Target, the Lcl C-terminal domain-containing protein from Campylobacterales: MKRITATTLLCTTLLFAASSKIDDKTGLIWQDDQNMQQEFSYEKAKTYCENLKVDGYTDWRLPTLKELATILDLRVDRPALKPGFNIRLSERFWTATPNAAKPKEAWVISFSYGEIESYPVRREYNVRCVRNAKKRK

Starting minibinder: MKKYKAQIFATKVKDKDGIKYLMVLYPAEEEDGKSADPDLYDTEEDAINAAKERAKSLNAELEIELIN

Co-folded model of the target and the binder:
């Protein structure tokens, strides 16, 4: 009689926090994974969002200044961010909005204190991609 | 007739007390990636009035959005 030793392969269940967050007030869906730490120059930030695949969606983009400001909360600081979003304390984030008064700069939001400033496009900052929620027909 | 959008953002400014208001004026067709002349104002009302004066000087319709 042959005894077959069955090695039980224990499948490690990956516990994910939600990787995206809907904001019902704006109809926007935000990237919200806890592991995003990479910083990008402005053009690479746009390309990163265009190539992002999260939660089965592929229509991500770099948010505009208007859009990113909708998650800014000036009533708090460190971070100046609406409740329920994941954030890092080194918290300058690119927007897709260039500063027309400074042609080599684009607008950035700092969530440390709630500051909106423009910076040179070759600087490297964080990215939080966004998409529109699709409407049902 | 040209249409412009003014977006008004509440913001903090390093080394300044209180909240300031950034006004960004766009031609409406350029909203998705361009900003025209940004300015900071001490009050929301001042930012709104400045947007109205700039639209008047441009002979343009104006939509004002208070973003945050």
């Amino acid at each position: 009689m042959k005894r077959i030793t069955a090695t039980t392969l224990l499948c490690t269940t990956l516990l994910f926090a939600a990787s995206s967050k809907i904001d019902d007030k704006t109809g926007l869906i935000w990237q919200d994974d806890q592991n995003m730490q990479q910083e990008f120059s402005y053009e690479k930030a746009k390309t990163y969002c265009e190539n992002l695949k999260v939660d089965g969606y592929t229509d991500w983009r770099l948010p505009t200044l208007k859009e990113l400001a909708t998650i800014l909360d000036l009533r708090v600081d460190r971070p100046a961010l609406k409740p329920g979003f994941n954030i890092r304390l080194s918290e300058r984030f690119w927007t897709a909005t260039p500063n027309a008064a400074k042609p080599k700069e684009a607008w950035v939001i700092s969530f440390s204190y709630g500051e909106i400033e423009s910076y040179p496009v070759r600087r490297e900052y964080n990215v939080r991609c966004v998409r529109n929620a699709k409407k049902r027909k | 007739m040209k249409k412009y959008k003014a977006q008004i953002f509440a913001t903090k400014v390093k080394d300044k007390d209180g909240i300031k208001y950034l006004m960004v004026l766009y031609p409406a067709e350029e909203e998705d990636g361009k900003s025209a002349d940004p300015d900071l104002y001490d009050t929301e009302e001042d930012a709104i009035n400045a947007a109205k004066e700039r639209a008047k000087s441009l002979n343009a319709e104006l939509e004002i959005e208070l973003i945050n």

All structures and outcomes below were computed with a structural model and remain unverified by measurement.

## Step 1: E31D+N68Q

In the starting binder, the first parent, loop residue E31 had no stable target contact, and N68 grazed target A69, L72 and L74. Together the substitutions produced a probable large impairment. Neither new residue held a contact, and losing such a light touch hardly explained the result.

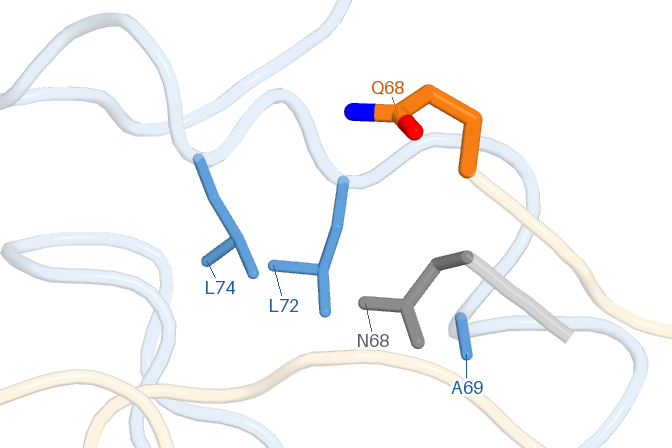
Binder N68Q with target A69, L72 and L74; in close-ups, the old side chain is gray, the new one orange and target residues blue. These views use one predicted model apiece and draw its polar contacts as dashes; a bond that most other predictions lack is treated as absent in the text.

## Step 2: L22Q+Y26F

In the binder's second strand, L22 rested against target W107, while Y26 had no lasting contact. The predicted binding verdict was unfavorable. Q22 only brushed target I116 and F26 remained unengaged, although binder D32 gained a hydrogen bond to target T64. A polar amide may have suited this hydrophobic surface poorly, but its effect was not isolated.

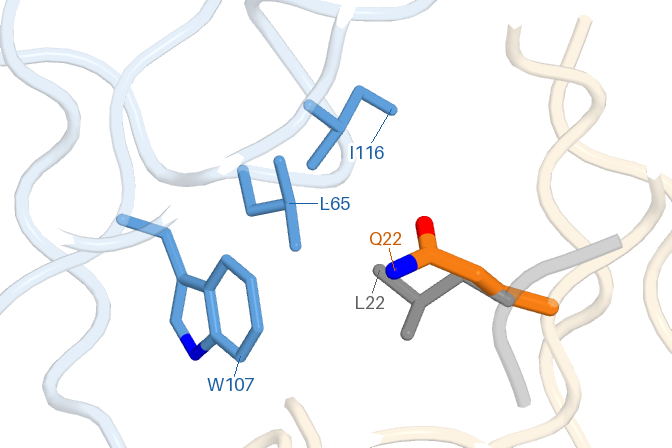
Binder L22Q with target L65, W107 and I116.

## Step 3: S35L+N68H

Binder loop residue S35 hydrogen-bonded to the backbone of target A100, partly through its own backbone, and N68 skimmed target A69, L72 and L74. According to the prediction, this variant bound far worse than the parent. No reliable binding mode emerged. Losing the serine hydroxyl may have loosened the loop, though N68H could also have contributed.

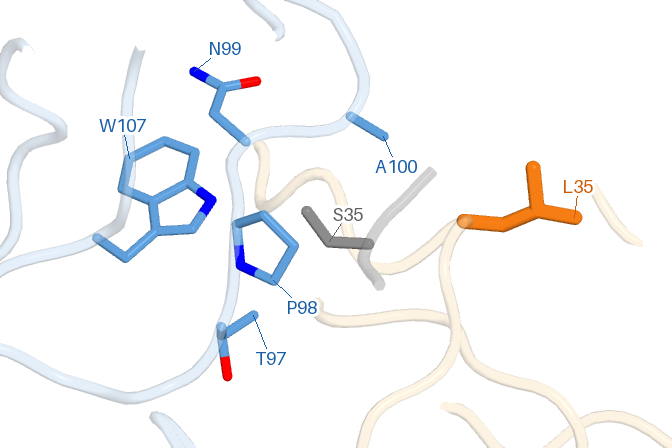
Binder S35L with target T97, P98, N99, A100 and W107.

## Step 4: K12R+D32N

Binder loop residue K12 lay against target L74, hydrogen-bonded to its backbone, and formed a main-chain hydrogen bond with target G114. D32 had no persistent contact. The double mutant looked like an improvement in the model and became the parent. R12 kept the hydrogen bonds and packed against target Y113 instead of L74, while N32 grazed target P98. Arginine's flat guanidinium group plausibly suited the aromatic ring, but neither substitution could be credited alone.

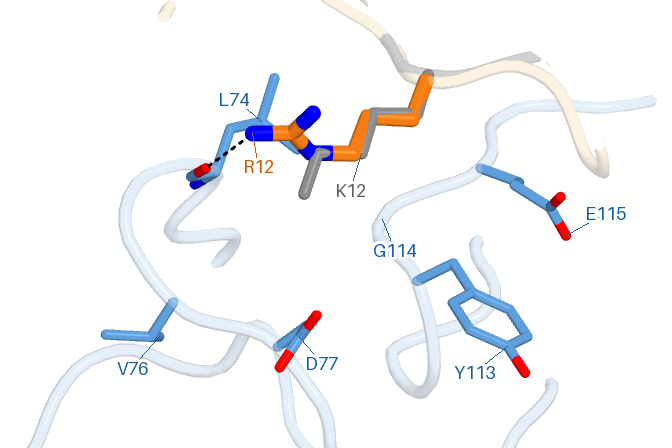
Binder K12R with target L74, V76, D77, Y113, G114 and E115.

## Step 5: A10Y

A10, in the binder's first strand, lightly touched target L72, L74 and I116. Tyrosine here was a probable large impairment. Y10 packed against L74, and binder R12 gained a hydrogen bond to the target Y113 backbone. However, binder I19 lost L74, K14 lost its backbone hydrogen bond to target E115, and D37 lost target A101. The ring probably displaced neighboring contacts.

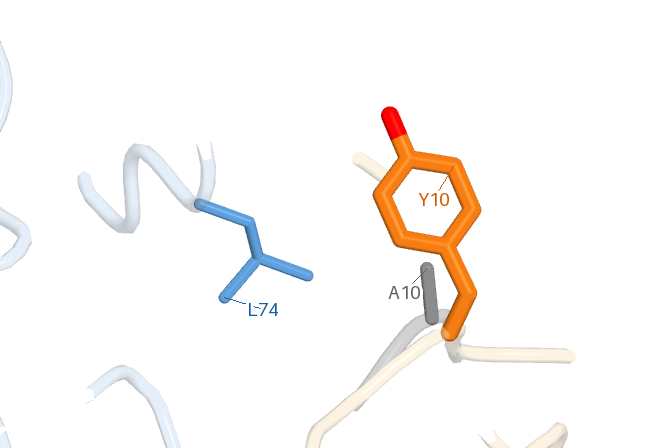
Binder A10Y with target L74.

## Step 6: T11I+P38L

T11, in the binder's first strand, hydrogen-bonded to the backbones of target G114 and I116 and leaned on I116. Loop residue P38 lay against target A101 and W107. For this pair, the computed binding verdict was strongly unfavorable. The binder shifted: I11 kept only the I116 packing, and L38 met target L65. Binder F9 exchanged target L65 and I116 for T70, while R12 lost its hydrogen bond to target L74 and gained contacts with Y113 and E115. Threonine's hydroxyl, proline's rigidity or both may have held the original alignment.

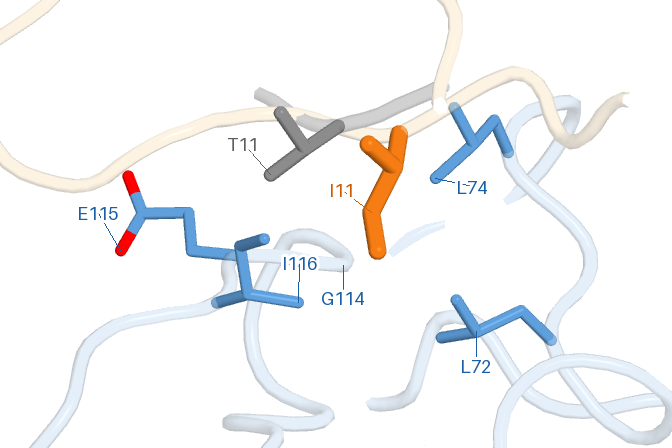
Binder T11I with target L72, L74, G114, E115 and I116.

## Step 7: L22K

Binder L22 now packed against both target W107 and I116. The lysine variant was predicted to bind far worse than the parent. K22 reached the same residues, but binder K14 and D37 lost target E115 and A101, respectively. Placing a charge against this hydrophobic patch was probably costly.

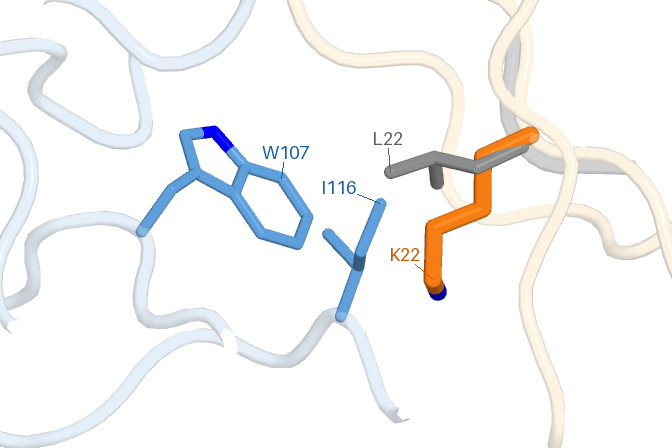
Binder L22K with target W107 and I116.

## Step 8: A36M+E65D

Binder loop residue A36 had no stable contact, and E65, in the fourth strand, formed a salt bridge with target K66. The mutant looked essentially unchanged in predicted binding and was not carried forward. M36 only brushed target A100, and D65 preserved the bridge, suggesting that charge mattered more than length there.

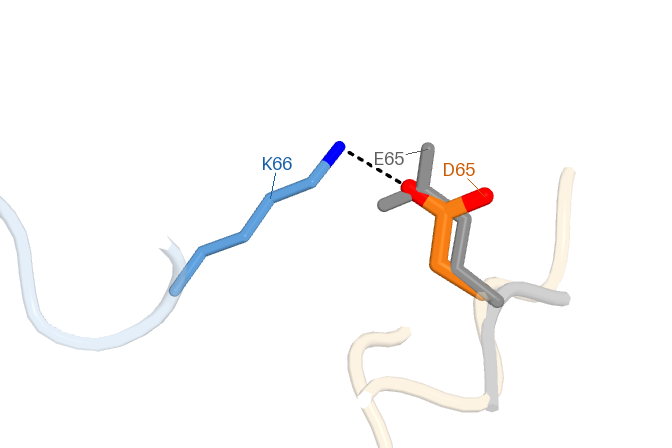
Binder E65D with target K66.

## Step 9: F9P+D37N

F9, in the binder's first strand, nestled among target L65, K66, A69 and I116, while loop residue D37 rested on target A101. The pair amounted to a probable large impairment. The model could not place the binder confidently. Proline removed both the aromatic ring and a backbone NH, possibly disrupting the strand, although D37N was not tested separately.

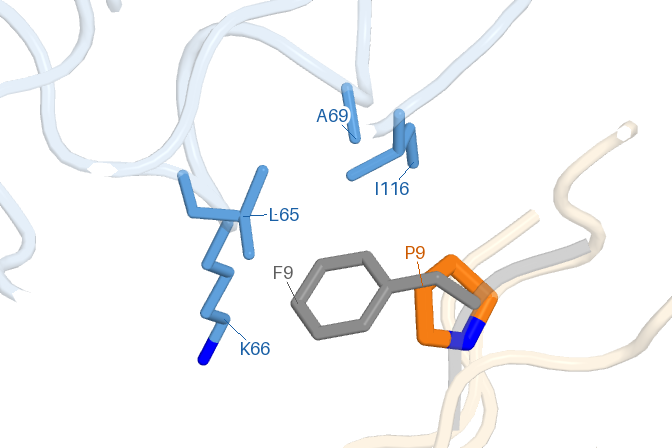
Binder F9P, with the variant overlaid on the parent's pose, beside target L65, K66, A69 and I116.

## Step 10: L22Y

Binder L22 spanned target W107 and I116. With tyrosine in its place, the predicted binding verdict was unfavorable. Y22 packed against I116 and hydrogen-bonded to its backbone but lost W107. The added bond apparently did not make up for leucine's fit.

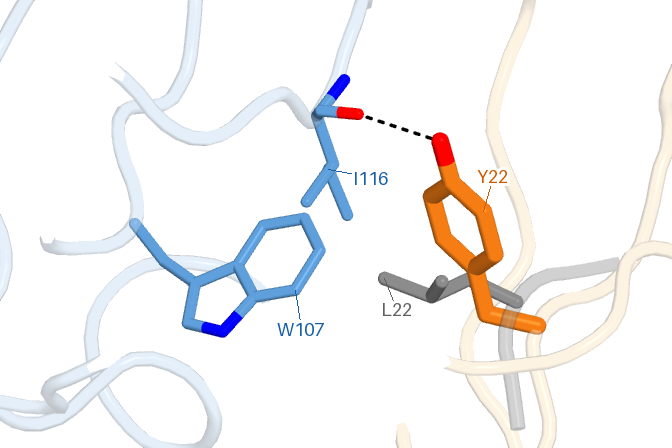
Binder L22Y with target W107 and I116.

## Step 11: L22V

The parent's L22, against target W107 and I116, was shortened to valine. According to the prediction, this variant bound worse than the parent. V22 merely grazed I116. Binder R12 gained a hydrogen bond to the target Y113 backbone and S35 settled against target P98 and A100, but F9 lost target K66 and D37 lost A101. Taken with the glutamine, lysine and tyrosine variants, this suggested that the site needed both leucine's shape and its nonpolar character.

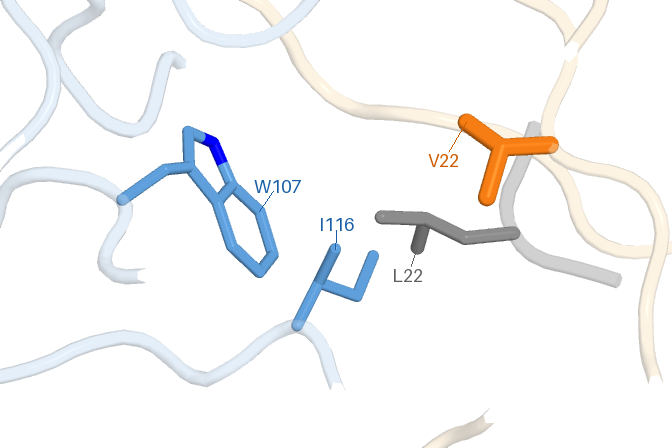
Binder L22V with target W107 and I116.

## Step 12: F9W

Binder F9 sat among target L65, K66, A69 and I116. The tryptophan mutant looked like a major setback in the model. No dependable pose was found. As with the proline variant, the likely problem was fit, here because indole was too large for the space phenylalanine occupied.

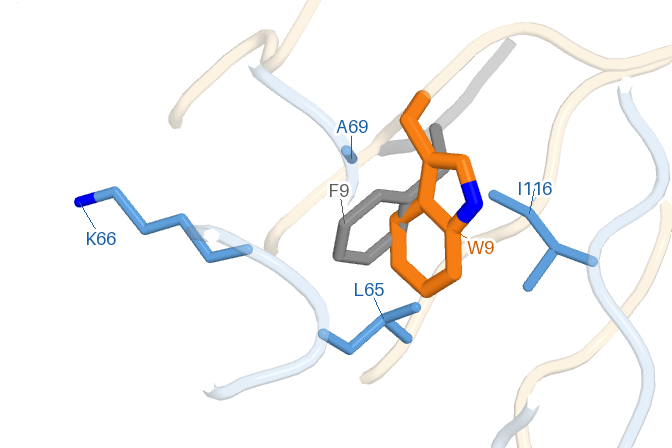
Binder F9W, with the variant overlaid on the parent's pose, beside target L65, K66, A69 and I116.

## Step 13: R12L+A36R

Binder R12 hydrogen-bonded to the backbones of target L74 and G114 and lay against Y113, whereas A36 had no lasting contact. The combination was a probable large impairment. The binder's placement became uncertain. Leucine could not donate the side-chain hydrogen bonds available to lysine or arginine, a plausible cause, though A36R may have shared responsibility.

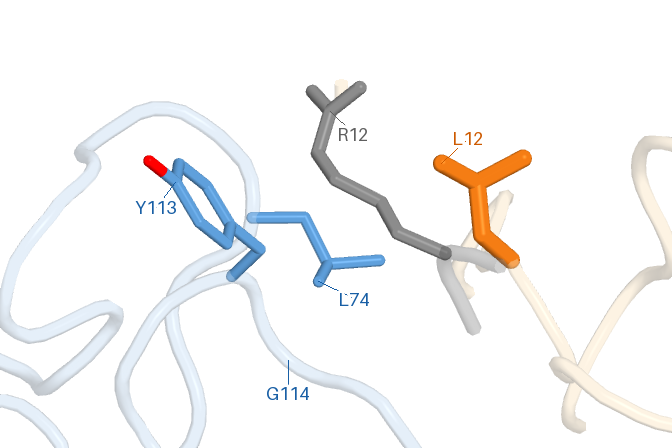
Binder R12L with target L74, Y113 and G114.

## Step 14: G33L

Binder loop residue G33 had no persistent target contact. For leucine here, the computed binding verdict was favorable, and the variant became the parent. L33 only brushed target P98, and binder D37 lost target A101, so the contacts did not explain the gain. Replacing glycine may have restrained the loop.

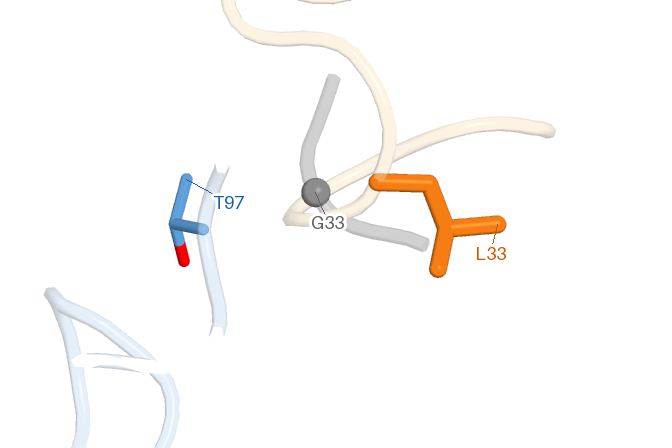
Binder G33L with target T97.

## Step 15: V13R+E44K

Binder loop residue V13 grazed target E115, and E44, in the first helix, had no stable contact. The variant was predicted to bind worse than the parent. R13 formed a salt bridge with target E117, while K44 remained unengaged. Binder K14 lost its backbone hydrogen bond to E115, and E31 lost a salt bridge with target K66. These losses may have outweighed the new ion pair.

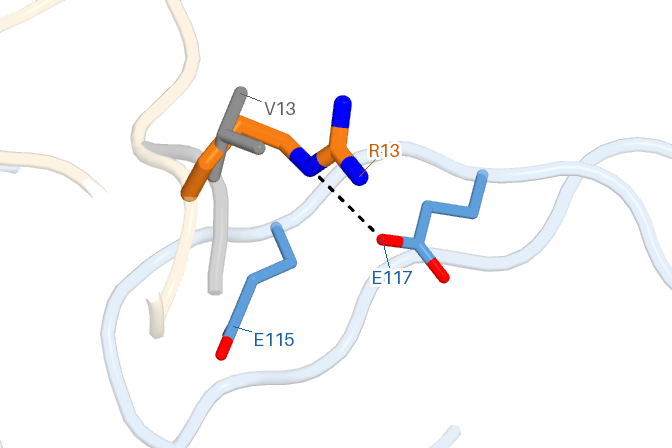
Binder V13R with target E115 and E117.

## Step 16: S35N

Binder S35 hydrogen-bonded to the backbone of target P98 and formed a main-chain hydrogen bond with A100. The asparagine mutant looked like a step backward in the model. N35 barely reached A100, and binder L22, Y26 and N32 lost their packing against target I116, T97 and T64, respectively. Consistent with the leucine variant, this position seemed to require serine's compact hydroxyl side chain.

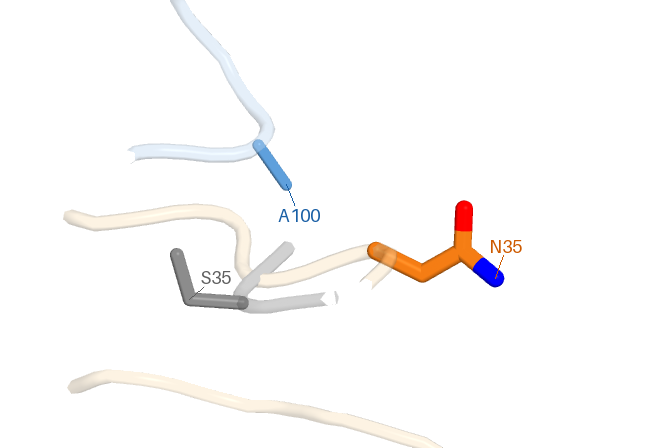
Binder S35N, with the parent overlaid on the new pose, beside target A100.

## Final design and target preferences

The best design carried K12R+D32N+G33L. It was predicted to bind far better than the starting binder, with a confidently modelled interface.

Final sequence: MKKYKAQIFATRVKDKDGIKYLMVLYPAEEENLKSADPDLYDTEEDAINAAKERAKSLNAELEIELIN

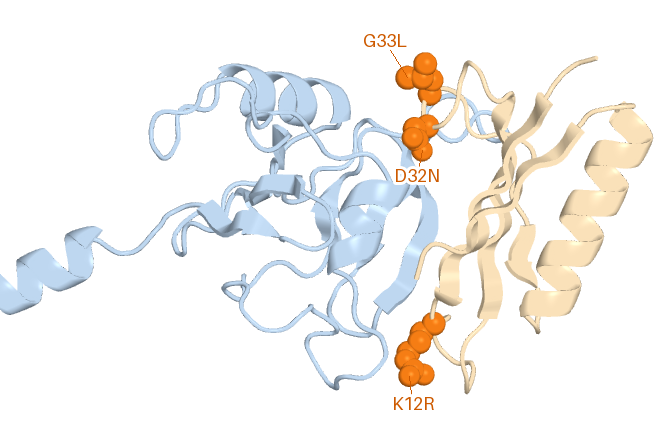
The final complex, with the target pale blue, the binder pale orange and side chains differing from the start as orange spheres.

The predictions favored a closely fitted hydrophobic center, with binder F9 among target L65, K66, A69 and I116, and binder L22 across target W107 and I116. Binder I19, Y26 and P38 extended the packing to target L74, T97 and A101/W107, respectively.

Around this center, they favored hydrogen bonds to the target backbone: binder T11 to G114 and I116, a long basic side chain at 12 (arginine in the best design) to L74 and G114, the K14 main chain to E115, and a small serine at 35 to P98 and A100. Acidic residues at binder 31 and 65 complemented target K66. Leucine was preferred to glycine at binder 33, and N32, which rested on target T64, was retained without being tested alone.

The predictions disfavored extra bulk at binder 9, 10 and 35, and every replacement tried for L22. New contacts were generally not worth pursuing when they displaced the existing packing or backbone hydrogen bonds.